Side-chain swaps in a nanobody designed against arsenate reductase

The target was arsenate reductase, with the sequence: MENKKTIYFLCTGNSCRSQMAEAWGKQYLGDKWNVYSAGIEAHGVNPNAIKAMNEVNIDITNQTSDIIDANILNRADLVVTLCSHADAVCPSTPPHVNRVHWGFDDPAGKEWPEFQRVRDEIGERIKRFSETGE

The starting binder was a nanobody, with the sequence: QVQLQESGGGSVQPGGSLTLSCAASGYGVTIPAMGWFRQAPGKENEGVAAIYFIIKMTTYADSVKGRFTISRDNAKDTVYLRMNSLKPEDTAIYYCASLSRYEDSHEYSMYWGQGTQVTVSS

Here is the predicted structure of the unmutated complex.
Amino acid sequence: MENKKTIYFLCTGNSCRSQMAEAWGKQYLGDKWNVYSAGIEAHGVNPNAIKAMNEVNIDITNQTSDIIDANILNRADLVVTLCSHADAVCPSTPPHVNRVHWGFDDPAGKEWPEFQRVRDEIGERIKRFSETGE
Amino acid sequence: QVQLQESGGGSVQPGGSLTLSCAASGYGVTIPAMGWFRQAPGKENEGVAAIYFIIKMTTYADSVKGRFTISRDNAKDTVYLRMNSLKPEDTAIYYCASLSRYEDSHEYSMYWGQGTQVTVSS
Repeated sequence: MENKKTIYFLCTGNSCRSQMAEAWGKQYLGDKWNVYSAGIEAHGVNPNAIKAMNEVNIDITNQTSDIIDANILNRADLVVTLCSHADAVCPSTPPHVNRVHWGFDDPAGKEWPEFQRVRDEIGERIKRFSETGE
Repeated sequence: QVQLQESGGGSVQPGGSLTLSCAASGYGVTIPAMGWFRQAPGKENEGVAAIYFIIKMTTYADSVKGRFTISRDNAKDTVYLRMNSLKPEDTAIYYCASLSRYEDSHEYSMYWGQGTQVTVSS
């Protein structure tokens, strides 16, 4: 049974940063990883995240905003938290799950260039991971 | 818009117990998480415990695991921090915090209480 590894991108609302990360993750990691995202709340995908990804020719209109699924969390090979402040606002992972923190600024409620900057920063970080494993 | 009402601080001897409480209120907001942070003199603010209402999880700083318990009132956005086996190192101002979002926004804000002093001294 050949299985891809599972990467789980977590943010607060699963509306912007983790949606962008899911999209970039599918682009750069999709051959070897099953890519999911979730939040501690699900309140819809931010329209500006959709616009920002569309500028780089990635259509995320079919992505959904979801709360953390315990089954995915427990079987993930890597959990990536994206909140810009301390992990105290992001939920803990089970002890057996590898976890890393790649903090990014929250563009929600900010000016358009912040969405573009955060989009590109997330993309660059995931690209580096795809090339180096780190 | 979000208001936090803290209570329960005080002075105790090492090994003693205190329970802090925090009630959150606000109109037109969703509060998916609340927690406690503390700041000791000359130190950075640190997270102590958090409770996530929608996903039904709790987290704790390593330094307080097994001694502190965060819980909620089933009916309201009220959380408690039960602190047992208190040590002098737990002396700090404890702040309640909420993570809140207006129902028609994607933006989250943190709201903070005024802080309550906990002193543990022999």

The site consisted largely of target loops. A polar patch around target Glu41 and His43 faced Arg101, His106 and Tyr108 of the binder's third binding loop, CDR3. A more hydrophobic patch, including target Ile40, Ile67, Ile68, Val89 and Pro91, faced CDR2. Residues are numbered sequentially along each chain, not by an antibody scheme. All structures and outcomes were computed, and none was measured in an experiment.

The first mutant carried two swaps in CDR3, Arg101 to Leu and Met110 to His, and was predicted to bind far less tightly than the starting design. Arg101 had formed a salt bridge with target Glu41 and rested against His43, whereas Met110 had no consistent partner. The mutant could not be placed reliably on the target. Leucine cannot pair with a carboxylate, which offered a likely explanation, although the two swaps were not separated.

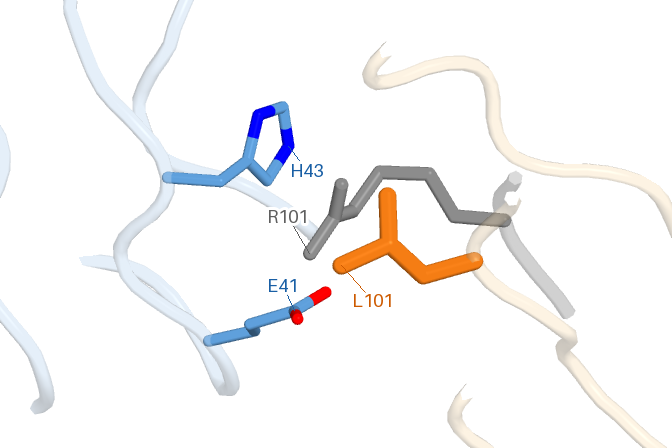
Arg101 to Leu, overlaid on the earlier pose, with the old side chain gray, the new one orange and target Glu41 and His43 blue. Each close-up shows one of several predicted models, with close polar atoms joined by dashes; the discussion ignores those that don't recur across predictions.

With Tyr108 changed to Ile, predicted affinity fell sharply. The binder's tyrosine had lain against target Thr12, Gly13 and His43 while hydrogen bonding to Glu41 and His43. Isoleucine has neither a flat ring nor a hydroxyl, and no dependable binding mode emerged, suggesting that hydrophobic bulk alone was insufficient here.

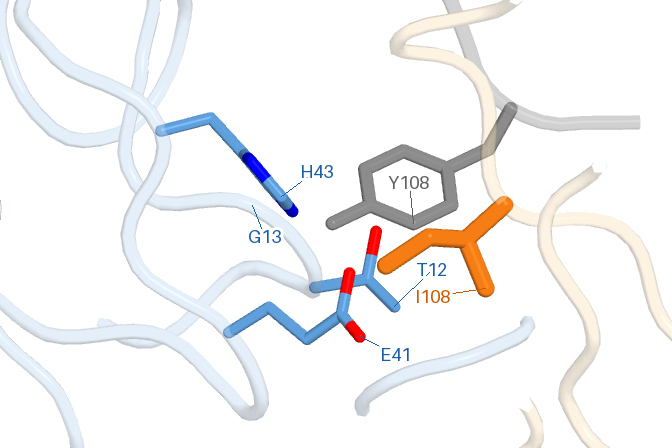
Tyr108 to Ile, beside target Thr12, Gly13, Glu41 and His43.

After the swap of Arg101 to Thr, binding was provisionally computed to be much reduced. Threonine is polar, but it is uncharged and probably too short to reach target Glu41 or cover His43 as arginine had. Changing this binder residue alone was enough to leave the complex poorly defined.

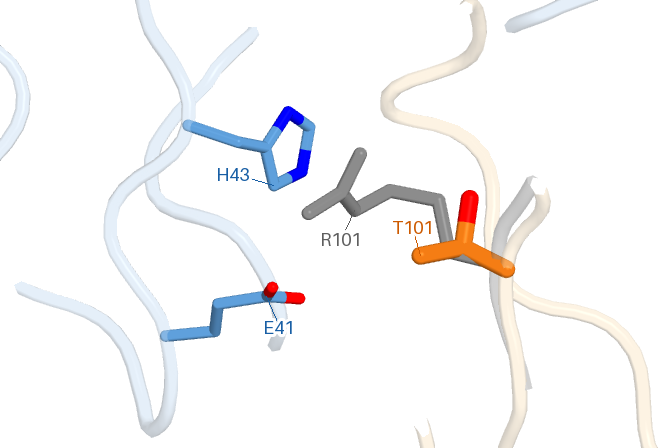
Arg101 to Thr, overlaid on the earlier pose near target Glu41 and His43.

With Thr59 to Ile and Tyr108 to Lys in place, the modelled binder appeared to fall far short of the starting design. Thr59, in CDR2, had touched target Pro91 and Ser92, and isoleucine replaced its hydroxyl with extra hydrocarbon. Lysine might in principle have paired with target Glu41, but it lacked the ring that Tyr108 had set against His43. No trustworthy structure showed which change mattered more.

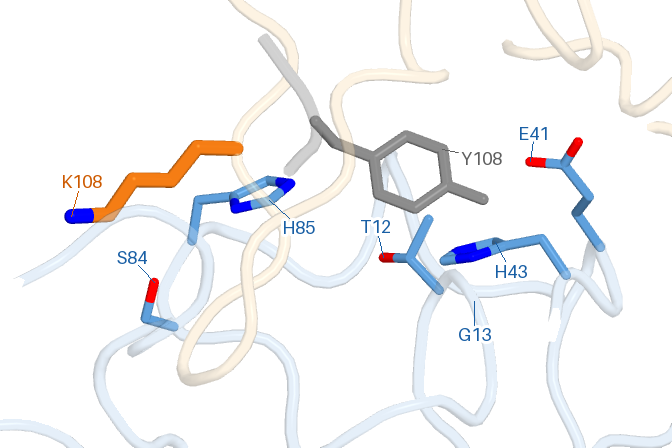
Tyr108 to Lys, overlaid on the earlier pose among target Thr12, Gly13, Glu41, His43 and His85.

The predicted effect of Tyr52 to Arg together with Tyr108 to Gly was strongly detrimental. Tyr52, in CDR2, had nestled against target Ile40, Val89, Cys90 and Pro91 and hydrogen bonded to the backbone of Ala88, Val89 and Cys90. The mutant put a charge there and removed the side chain at binder position 108 altogether. Each patch thus lost an aromatic partner, and the binder's placement became uncertain.

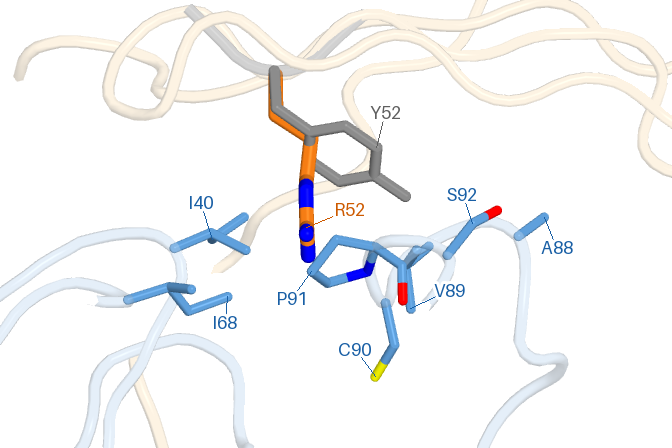
Tyr52 to Arg, overlaid on the earlier pose near target Ile40, Ile68 and Ala88 through Ser92.

Following the swaps Thr30 to Phe and Thr59 to Val, the binder was expected to hold the target much less tightly. Thr30, in CDR1, had only grazed target Glu41, and phenylalanine added a large ring there. Valine kept the shape of Thr59 but offered no hydroxyl beside target Pro91 and Ser92. The mutant had no clear orientation, and the modest original contacts did not explain so large a loss.

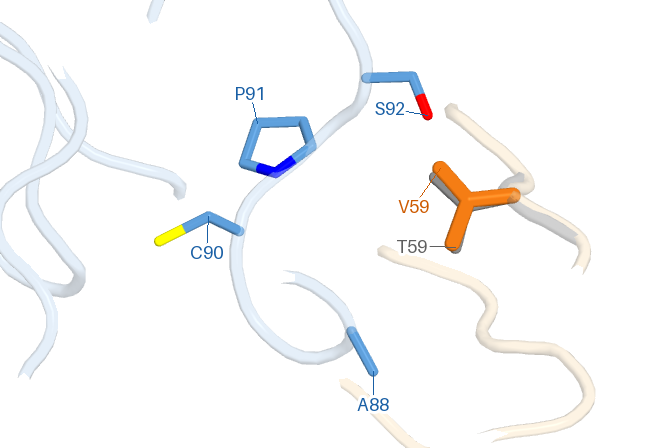
Thr59 to Val, overlaid on the earlier pose near target Ala88, Cys90, Pro91 and Ser92.

For the mutant combining Pro32 to Asn with Tyr52 to Asn, predicted affinity dropped steeply. Both binder residues had leaned on target Ile40, and no credible complex was obtained after their replacement. Small polar amides were probably poor partners for this hydrophobic surface, although losing proline could also have loosened CDR1.

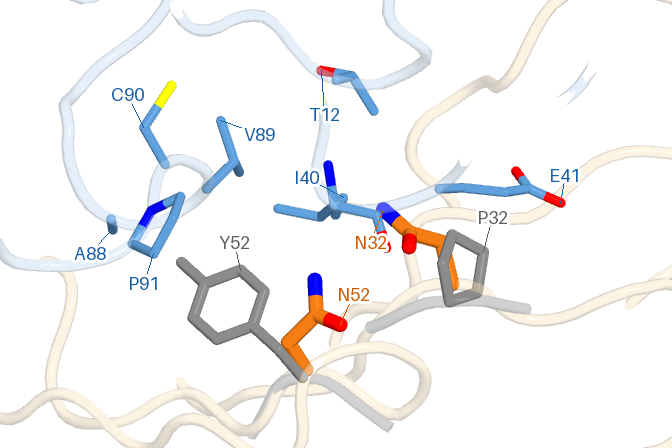
Pro32 to Asn and Tyr52 to Asn, overlaid on the earlier pose near target Ile40, Glu41, Val89 and Pro91.

After Tyr52 to Arg on its own, the tentative prediction was greatly reduced binding. The contacts with target Ile40 and Ala88 through Pro91 gave way to no settled arrangement, even with binder Tyr108 intact. A charged guanidinium group is costly to strip of water, and this mostly nonpolar patch presumably offered little in return.

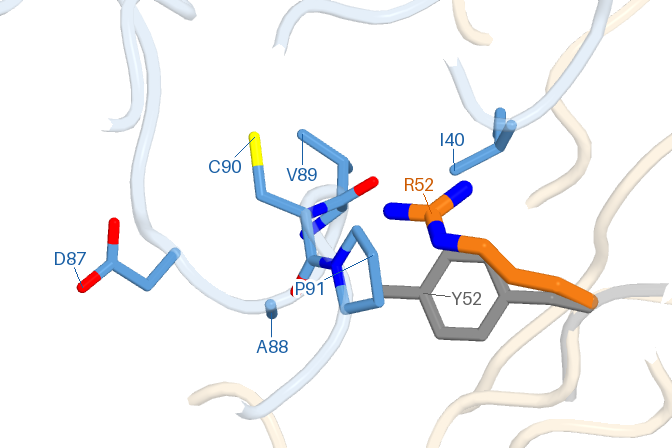
Tyr52 to Arg, overlaid on the earlier pose near target Ile40 and Asp87 through Pro91.

Carrying Tyr52 to Trp and His106 to Asn, the binder was predicted to underperform the starting design by a wide margin. His106, in CDR3, had touched target Ser15, His43 and Asn46, with a hydrogen bond to His43. Asparagine may have failed to replace that ring, or tryptophan may have been too large beside target Ile40 and Val89. The resulting structure was too doubtful to distinguish these possibilities.

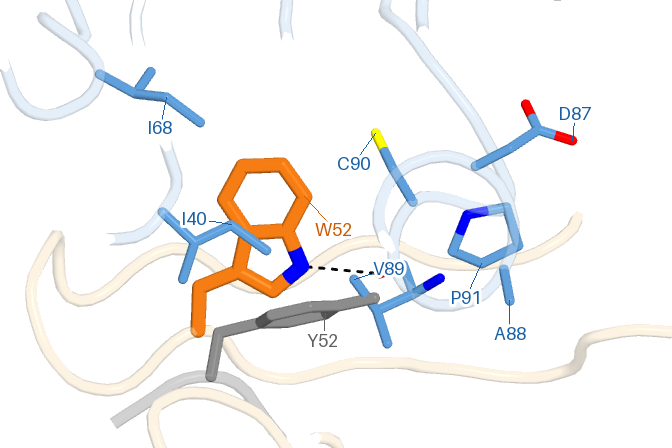
Tyr52 to Trp, beside target Ile40, Ile68 and Asp87 through Pro91.

The computed effect of Ile54 to Val was roughly neutral. This CDR2 residue traded its contact with target Glu41 for one with Ile67, while binder Pro32 picked up Glu41. The rearrangement apparently made up for the missing carbon. The swap was not retained, and the starting sequence remained the best design so far.

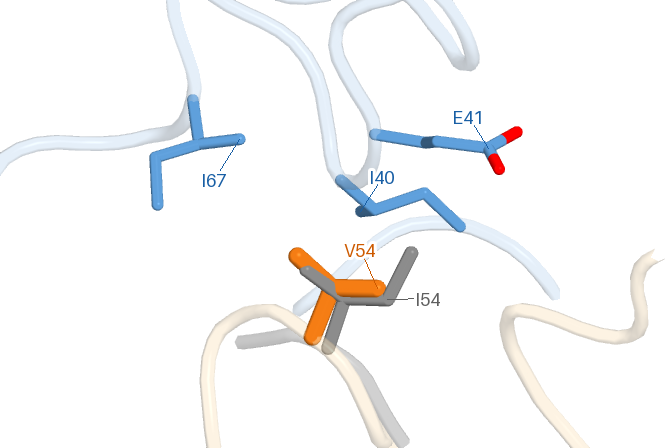
Ile54 to Val, beside target Ile40, Glu41 and Ile67.

Following Tyr52 to His, the binder was predicted to bind more tightly. Histidine still lay against target Ile40 and Val89 and hydrogen bonded to the Val89 backbone, but gave up Ala88, Cys90 and Pro91. Elsewhere, binder Met57 gained contacts with target Ile68 and Ala70, and binder Pro32 with target Glu41, while the salt bridge from binder Glu107 to target Lys110 disappeared. A compact ring capable of hydrogen bonding may have let CDR2 settle more closely, a combination that arginine, asparagine and tryptophan did not offer. This mutant became the best design so far, and His52 was carried forward.

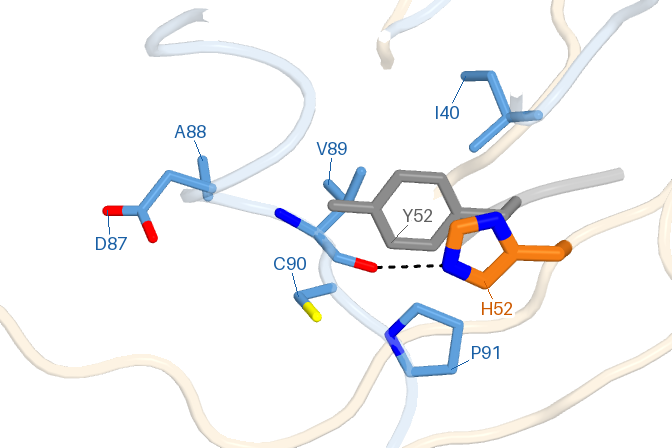
Tyr52 to His, beside target Ile40 and Asp87 through Pro91.

When Leu99 was changed to Asn in that background, predicted affinity went far down. In the His52 design, this CDR3 leucine had rested against His85 in a target helix. With asparagine the binder found no convincing position, which suggested that a shorter, polar side chain could not provide the same cover for the target's ring.

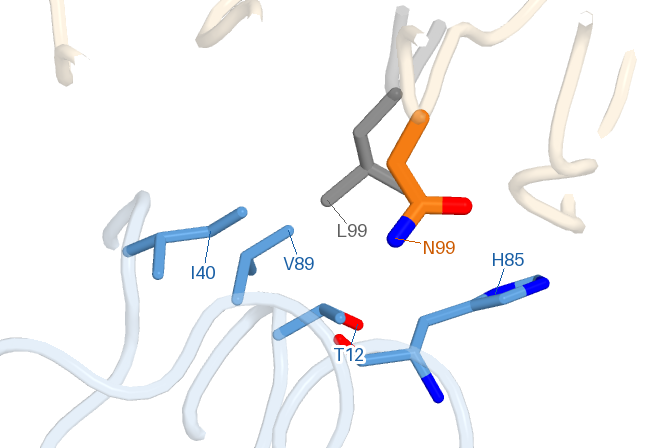
Leu99 to Asn, overlaid on the earlier pose near target Thr12, Ile40, His85 and Val89.

Modelled binding after Met110 to Val appeared reduced, though less drastically. In the best design so far, binder Met110 also reached target His85, which the shorter, branched valine only brushed. Binder Met57 lost target Ile68 as well, and binder Thr59 lost its hydrogen bonds to target Ser92. Shortening this CDR3 side chain may therefore have shifted the seating of CDR2, and methionine was kept.

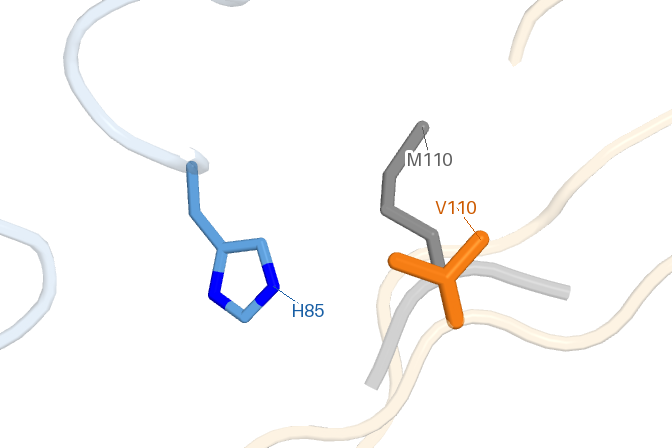
Met110 to Val, beside target His85.

With Arg101 to Ser in place, the modelled binder trailed far behind the best design so far. Serine could reproduce neither the salt bridge to target Glu41 nor the long side chain against His43, and the binding geometry was unresolved. The result agreed with those for threonine and leucine, pointing to a need for charge, reach or both.

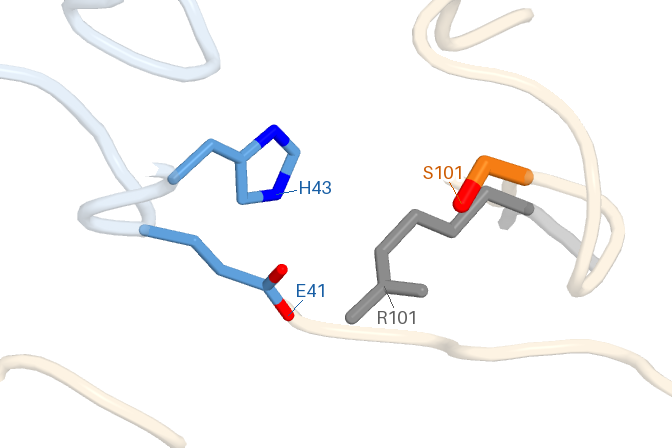
Arg101 to Ser, beside target Glu41 and His43.

The predicted effect of Pro32 to Val together with Thr59 to Ser was favorable. In the His52 design, binder Pro32 had contacted only target Glu41, whereas valine also reached Ile40, a natural partner for its methyl groups. Binder Ser59 stayed against target Pro91 but lost the contact and hydrogen bonds that threonine had made with Ser92, and binder Ile54 lost touch with target Glu41. Better packing against Ile40 may have outweighed these losses, but neither swap was tested alone. Both were carried forward in the new best design so far.

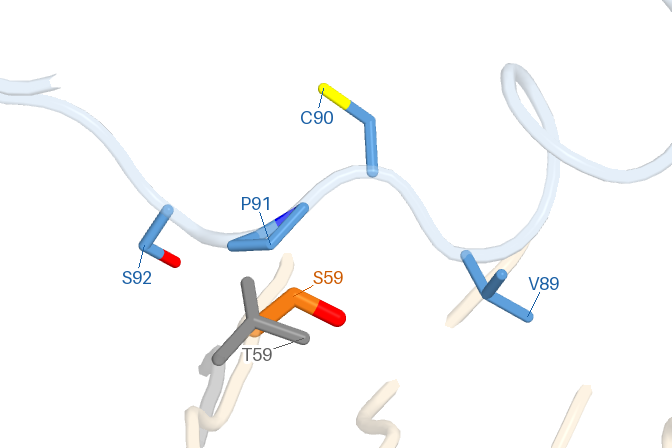
Thr59 to Ser, beside target Val89, Cys90, Pro91 and Ser92.

Following Ser109 to Thr, the binder was expected to bind about as tightly as the best design so far. Either residue at this CDR3 position made only glancing contact with target His85, so the added methyl group seemingly had little to engage. Serine was retained.

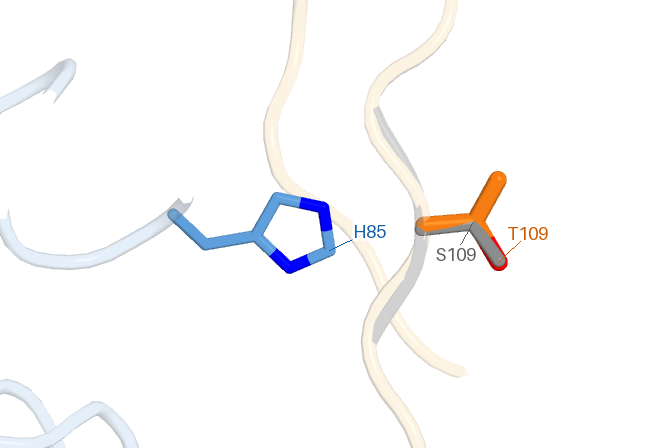
Ser109 to Thr, beside target His85.

The best design overall combined Pro32 to Val, Tyr52 to His and Thr59 to Ser. It was predicted to bind far better than the starting nanobody, although its interface was modelled with only moderate confidence.

Its sequence was: QVQLQESGGGSVQPGGSLTLSCAASGYGVTIVAMGWFRQAPGKENEGVAAIHFIIKMTSYADSVKGRFTISRDNAKDTVYLRMNSLKPEDTAIYYCASLSRYEDSHEYSMYWGQGTQVTVSS

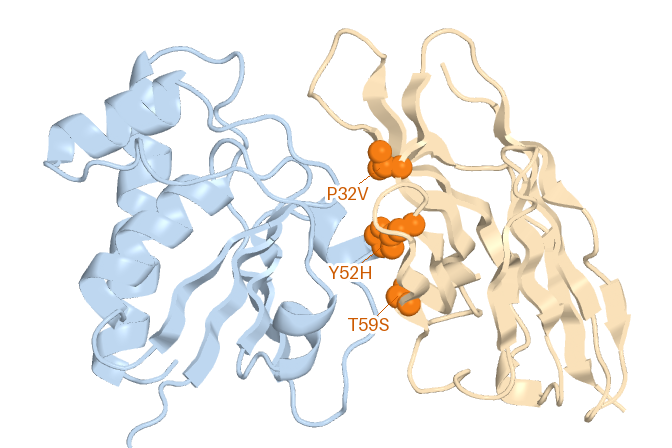
The whole final complex, with the target pale blue, the binder pale orange and the side chains that differ from the start as orange spheres.

At the target's polar patch, the predictions favored a long cationic side chain and a hydrogen-bonding aromatic ring, supplied by binder Arg101 and Tyr108 against target Glu41 and His43. Binder His106 lay alongside, though its contribution was never isolated. Against target His85, they favored nonpolar side chains with sufficient reach, binder Leu99 and Met110.

At the hydrophobic patch, they favored the compact ring of binder His52, touching target Ile40 and hydrogen bonding to the Val89 backbone, together with the pairing of a small hydrophobic residue at binder position 32 and serine at 59. Binder Ile55 and Met57 covered the neighboring surface but were never varied, while positions 54 and 109 tolerated conservative swaps. The predictions argued against short neutral residues at binder position 101, loss of the ring at 108, arginine at 52, a polar amide at 99 and a shorter, branched side chain at 110.